# Designing a minibinder for a Bradyrhizobium DUF6894 protein

A phenylalanine stands out on one strand of the target, a DUF6894 domain-containing protein from Bradyrhizobium, next to a helix bearing both hydrophobic and charged side chains.

Target sequence: MTRYFFDIRDGCDLYPDDMGQDLADEKAAEIEATQSLACMIKDDLAEDRRDMAIEVRTEEGPVFQAAFIFGNGRMKH

Starting 87-residue minibinder: SNYALALIPANPNLPEDEINPDLVEYMELEYDEDGDKPLSKEEKIKKIDEHTKRMLEKIENGEYTIEIEDPEIKEKMLKMYKLFLNQ

Structure prediction before any mutation:
Amino acid sequence: MTRYFFDIRDGCDLYPDDMGQDLADEKAAEIEATQSLACMIKDDLAEDRRDMAIEVRTEEGPVFQAAFIFGNGRMKH
Amino acid sequence: SNYALALIPANPNLPEDEINPDLVEYMELEYDEDGDKPLSKEEKIKKIDEHTKRMLEKIENGEYTIEIEDPEIKEKMLKMYKLFLNQ
Repeated sequence: MTRYFFDIRDGCDLYPDDMGQDLADEKAAEIEATQSLACMIKDDLAEDRRDMAIEVRTEEGPVFQAAFIFGNGRMKH
Repeated sequence: SNYALALIPANPNLPEDEINPDLVEYMELEYDEDGDKPLSKEEKIKKIDEHTKRMLEKIENGEYTIEIEDPEIKEKMLKMYKLFLNQ
């Protein structure tokens, strides 16, 4: 079991996960992040278009992110 | 209004601004085909689901100009797109 933290990126704002969740491995964390991202995106579609991501980390640092990008800008700035 | 829609693979070593352009589509998410009526939530979800299906097919069939060389990353992307579609 490893503690994974699921920080939410909402456009330019980052909302840290102070609690975390104990999961068996990184594959379990990928499933959790992807399902949470899909729920957030599909629940919020009536709102302004903002890039959203779940940035997953452990106590040792970043592991991966799952993101949904409205990417006309290519994000080069 | 035109929008670009992409799902980025879960890879901590990729900068968030390096989106694979083969997995990006420009689509209208605000107004219907005639441009007169705002799209409903259900219509927006349908468009996103249709995009997700097309990207899933591209990844499965290898239909991209920028090769996904790491098989582990490709497998993660397939899994993510399938999970996203089923929500």

All structures and binding effects here are computed, and none is measured. Each mutant is made from, and compared with, the best design so far, called the reference.

## 1. Y26Q+E30D+G62D

Q: Can you tell me if Y26Q+E30D+G62D compromises binding?

A: It doesn't; predicted binding strengthens, and this mutant becomes the reference. In a binder loop, Asp30 forms a salt bridge with target Arg49, where the longer glutamate had no lasting partner. Binder positions 26 and 62 make no consistent contact before or after. The bridge is a plausible cause, though the changes are not tested separately.

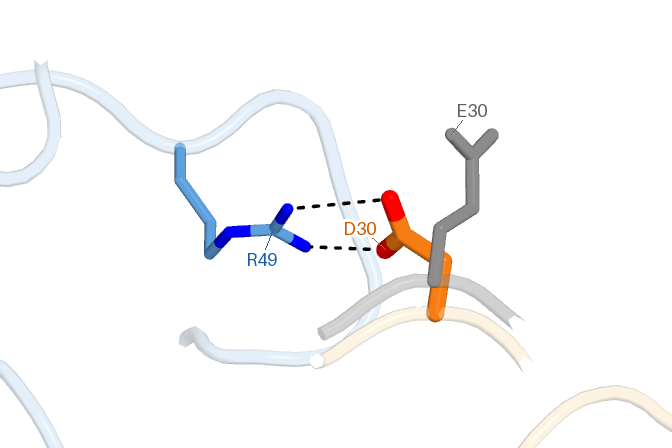
E30D is shown with target Arg49, with the old side chain gray, the new one orange and target residues blue. Throughout, dashed lines are the polar contacts of just the one model drawn; only those that persist from model to model count as bonds in the text.

## 2. E60K

Q: If E60K were made, would binding suffer?

A: No, predicted binding would improve greatly, making this the new reference. On the binder's first helix, Lys60 rests against target Ile31, which Glu60 did not engage. The binder also shifts, bringing its Leu7 against target Glu30 and Ala66. Lysine's long hydrocarbon stem suits an isoleucine neighbour, but the wider rearrangement may matter as much.

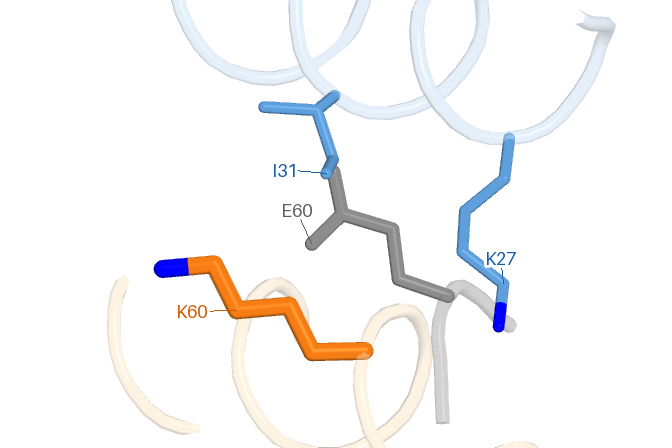
E60K appears with target Lys27 and Ile31, the old binder overlaid on the new pose.

## 3. A4L+A10D+I59W

Q: Can I order A4L+A10D+I59W without worrying about losing binding?

A: No, binding is predicted to drop. Binder Leu4 and Asp10 preserve their backbone hydrogen bonds, and Leu4 adds packing against target Ile69. On the first helix, Trp59 reaches target Lys27, but binder Met55 and Lys60 lose target Thr34 and Ile31, respectively. The bulky ring may unsettle the helix, although its effect is not isolated.

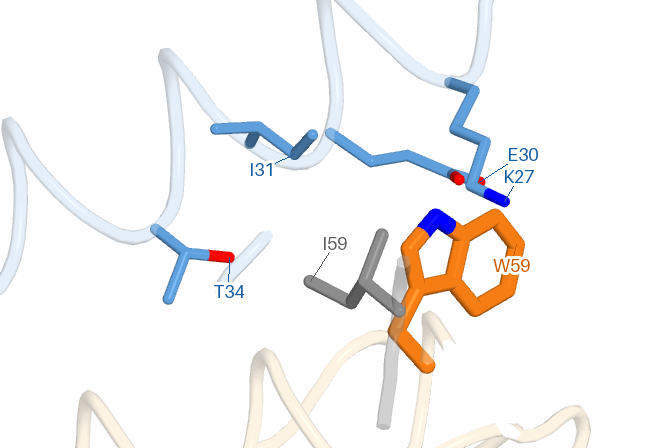
I59W is shown with target Lys27, Glu30, Ile31 and Thr34.

## 4. L29V

Q: Does L29V compromise binding?

A: Yes, modelled binding weakens. Leu29 reaches from a binder loop to Phe68, the target's prominent phenylalanine. Valine loses that contact, probably because it is shorter, and new contacts elsewhere with target Met75 and Lys42 do not compensate.

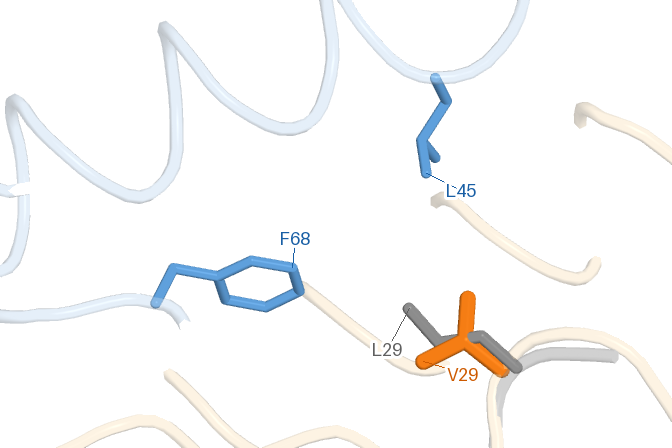
L29V appears beside target Leu45 and Phe68.

## 5. P9K

Q: If P9K were made, would binding suffer?

A: Yes, predicted binding would suffer. Pro9, on the binder's first strand, only grazes target Val63 and Phe64. Lysine forms salt bridges with target Glu26 and Glu30, but binder Ile8 loses target Gln65 and binder Leu29 loses target Phe68. The charge pairs may be worth less than that packing or proline's rigidity.

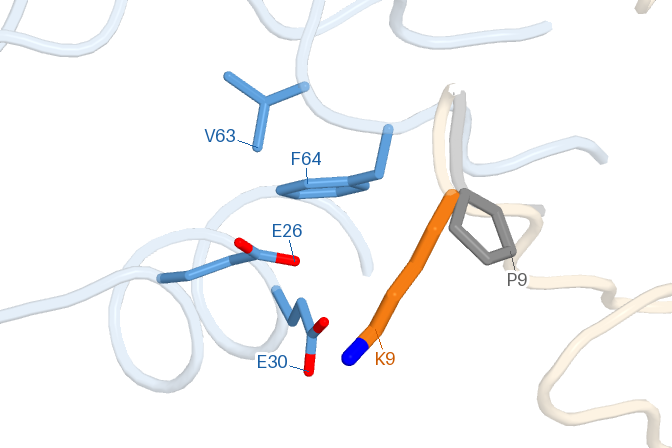
P9K is shown with target Glu26, Glu30, Val63 and Phe64.

## 6. M77L

Q: Can I order M77L without risking binding?

A: Yes, binding is expected to hold about steady. On the binder's second helix, methionine and leucine both lie against target Ile69, as suits similarly sized hydrophobic side chains. With no clear gain, the reference keeps Met77.

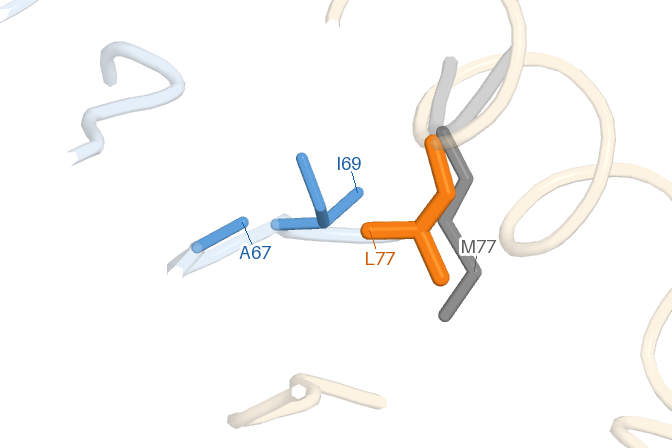
M77L appears with target Ala67 and Ile69.

## 7. L7E+I48Y+E72D

Q: Can you tell me if L7E+I48Y+E72D compromises binding?

A: Yes, predicted binding falls sharply, and no reliable bound arrangement emerges. In the reference, binder Leu7 meets target Glu30, Phe64 and Ala66; binder Ile48 meets target Ile41, Lys42 and Leu45; and binder Glu72 touches target Asn72. Glu7 could repel target Glu30, and Tyr48 could crowd the target helix, but neither can be singled out.

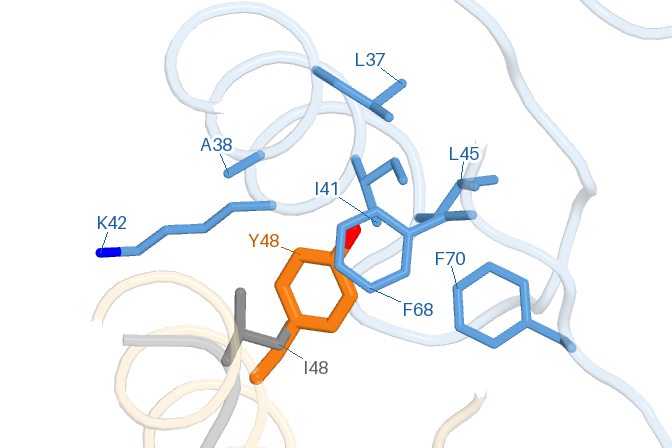
I48Y is shown with target Leu37, Ala38, Ile41, Lys42, Leu45, Phe68 and Phe70.

## 8. L5F

Q: Would binding suffer if L5F were made?

A: No, modelled binding would stay about level. On the binder's first strand, Phe5 keeps leucine's contacts with target Leu37 and Phe68 and adds Thr34 and Ala38. There seems to be room for a ring but little reward, so Leu5 stays.

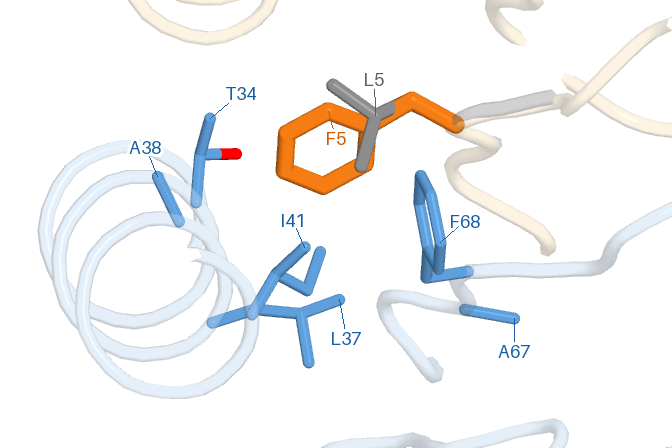
L5F appears among target Thr34, Leu37, Ala38, Ile41, Ala67 and Phe68.

## 9. L56E+D62V+M77L

Q: Can I order L56E+D62V+M77L and keep binding intact?

A: No, predicted binding declines. Binder Leu56, on the first helix, covers target Ile31, Thr34 and Gln35; glutamate hydrogen-bonds to Gln35 but gives up Thr34. Valine removes the salt bridge that binder Asp62 now makes with target Lys27. Since M77L alone is neutral in this reference, suspicion falls on the other two changes.

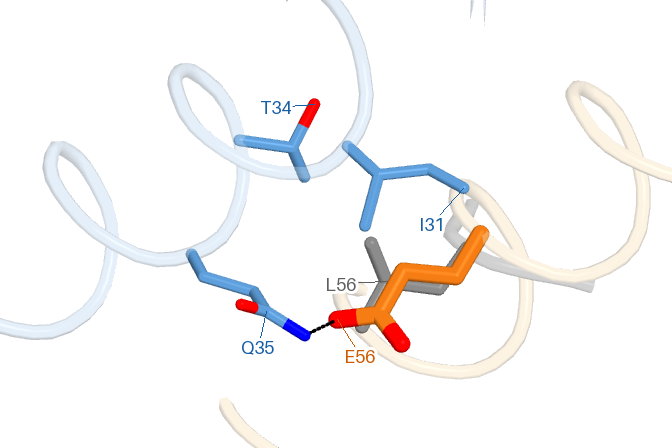
L56E is shown with target Ile31, Thr34 and Gln35.

## 10. L83D

Q: Does L83D compromise binding?

A: No, predicted binding is essentially intact, and the reference is unchanged. Leu83, on the binder's second helix, merely brushes target Arg9 and Gly11, and aspartate finds no stable partner. This side chain appears to contribute little to the interface.

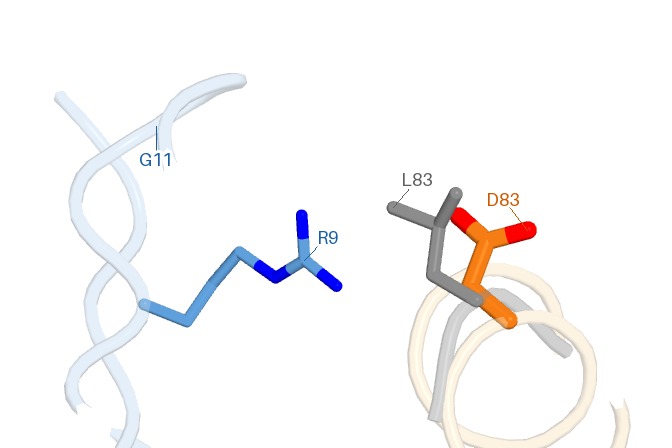
L83D appears with target Arg9 and Gly11.

## 11. I59G

Q: If I59G were made, would binding suffer?

A: Yes, computed binding would weaken. Binder Ile59 sits against target Glu30 and Ile31, whereas glycine offers only a backbone hydrogen bond to target Lys27. Removing the side chain sacrifices packing and may also loosen the binder's first helix.

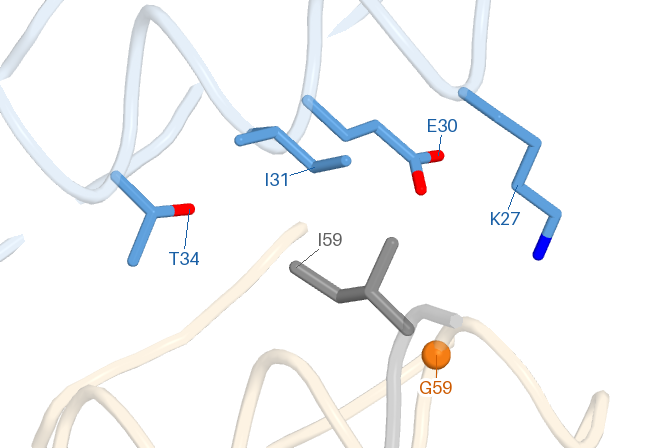
I59G is shown with target Lys27, Glu30, Ile31 and Thr34.

## 12. L7A+E28W+L56Y

Q: Can I order L7A+E28W+L56Y without losing binding?

A: No, binding is expected to drop. Binder Ala7 only skims the patch that leucine fills around target Phe64 and Ala66, while binder Tyr56 keeps target Ile31 but loses Thr34 and Gln35. Trp28, in a binder loop, newly reaches target Gly73, Arg74 and Met75. That peripheral gain apparently cannot offset poorer central packing.

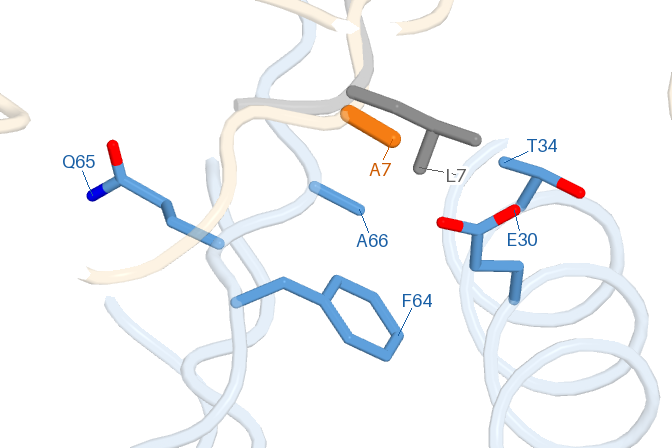
L7A appears with target Glu30, Thr34, Phe64, Gln65 and Ala66.

## 13. I48H

Q: Can you tell me if I48H compromises binding?

A: Yes, predicted binding is severely compromised, and the binder cannot be placed reliably. Ile48, on its first helix, normally nestles against target Ile41, Lys42 and Leu45. A flat, polar ring probably fits this largely hydrophobic patch poorly, which could also apply to tyrosine in mutant 7.

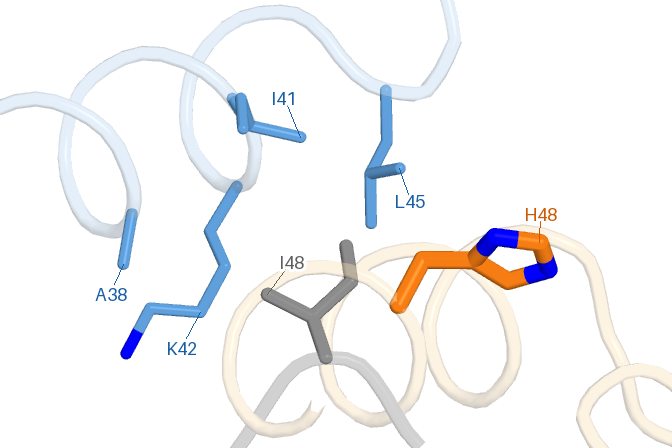
I48H, overlaid on the earlier pose, is shown with target Ala38, Ile41, Lys42 and Leu45.

## 14. D70L

Q: If D70L were made, would binding suffer?

A: No, predicted binding would actually improve, and this mutant becomes the reference. Asp70, in a binder loop, hardly reaches target Gly71, and leucine has no persistent target contact. Binder Ile48 and Ile73 even lose target Leu45 and Gly71, respectively. The contacts do not explain this gain.

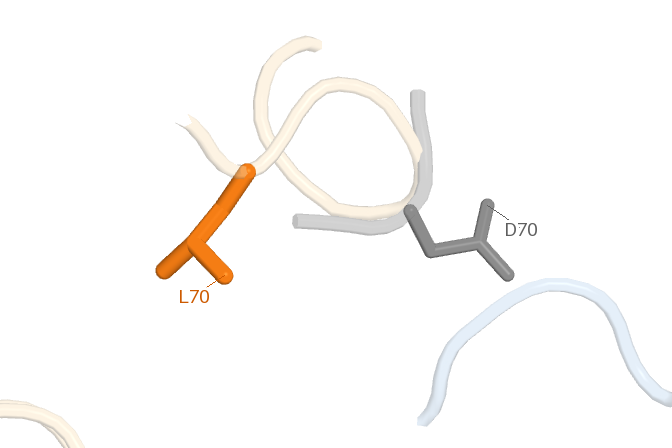
D70L is shown with the old binder overlaid on the new pose and no target residue near enough to draw.

## 15. M77L

Q: With Leu70 in place, can I order M77L without risking binding?

A: No, this time predicted binding drops. Binder Leu77 still meets target Ile69, but on the first helix, Lys41 loses target Leu45 and Ile48 trades target Ile41 for Leu45. The local contact offers no explanation; a change that is neutral in one reference can cost something in another.

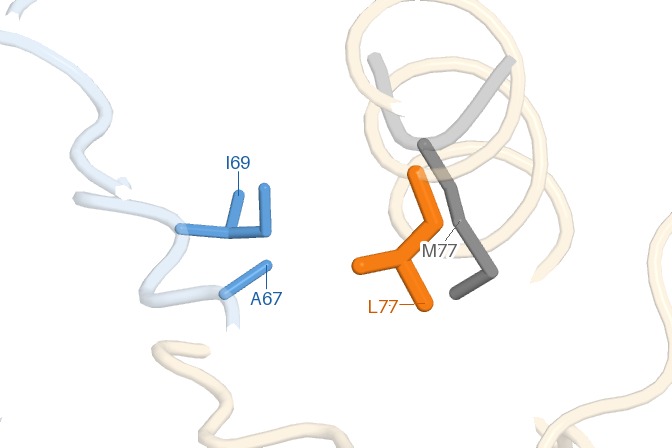
M77L is shown beside target Ala67 and Ile69.

## 16. D62A+L83P+F84Y

Q: Does D62A+L83P+F84Y compromise binding?

A: Yes, predicted binding is far weaker. Binder Tyr84 retains phenylalanine's packing and adds hydrogen bonds to the backbone of target Val56, Val63 and Phe64. However, binder Ala62 loses the bridge to target Lys27, and Pro83 may distort the second helix in a way the tolerated aspartate would not. Their separate effects remain unknown.

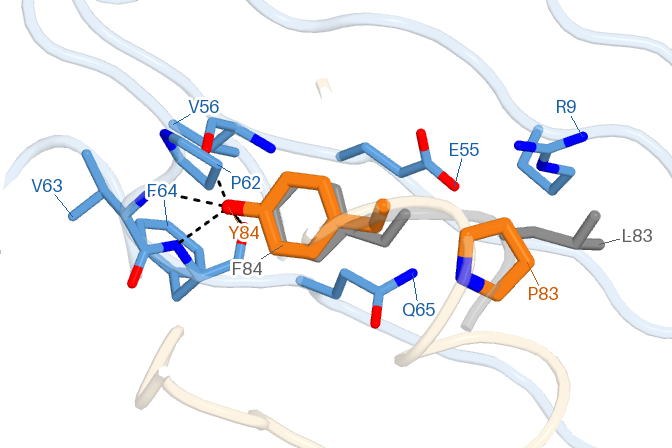
L83P+F84Y appears with target Arg9, Glu55, Val56 and Pro62 through Gln65.

## What the target wants

The best design carries Y26Q+E30D+E60K+G62D+D70L and is predicted to bind far better than the start.

Final sequence: SNYALALIPANPNLPEDEINPDLVEQMELDYDEDGDKPLSKEEKIKKIDEHTKRMLEKIKNDEYTIEIELPEIKEKMLKMYKLFLNQ

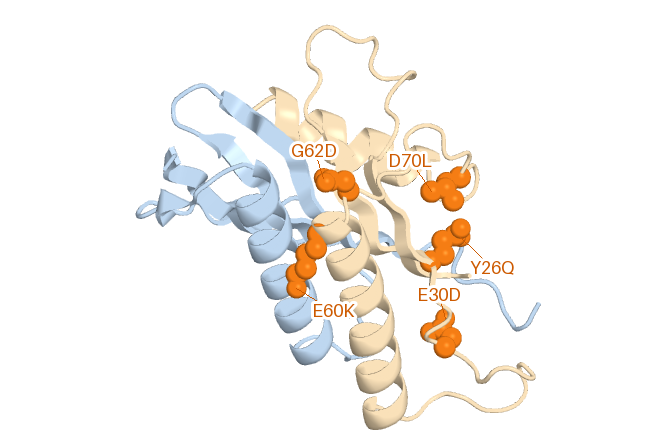
The final complex shows the target in pale blue and the binder in pale orange, with side chains that differ from the start as orange spheres.

The predictions favor a binder strand that pairs with the target backbone from Val63 to Gly71. Hydrophobic side chains support it: binder leucine or phenylalanine at position 5 and Leu29 against target Phe68, and binder Leu7 against target Phe64 and Ala66. Along the target helix, they favor aliphatic binder residues at 48, 56 and 59, with lysine at 60. Binder Met77, Met80 and Phe84 cover the target's strands, while binder Asp30 and Asp62 pair with target Arg49 and Lys27.

They disfavor a polar ring at binder position 48, smaller side chains at 29 or 59, and lysine at 9. Combined changes also caution, less firmly, against replacing binder Leu7, Leu56 or Asp62, or putting proline in the second helix. Extra salt bridges and hydrogen bonds do not ensure better predicted binding, particularly when existing packing is lost.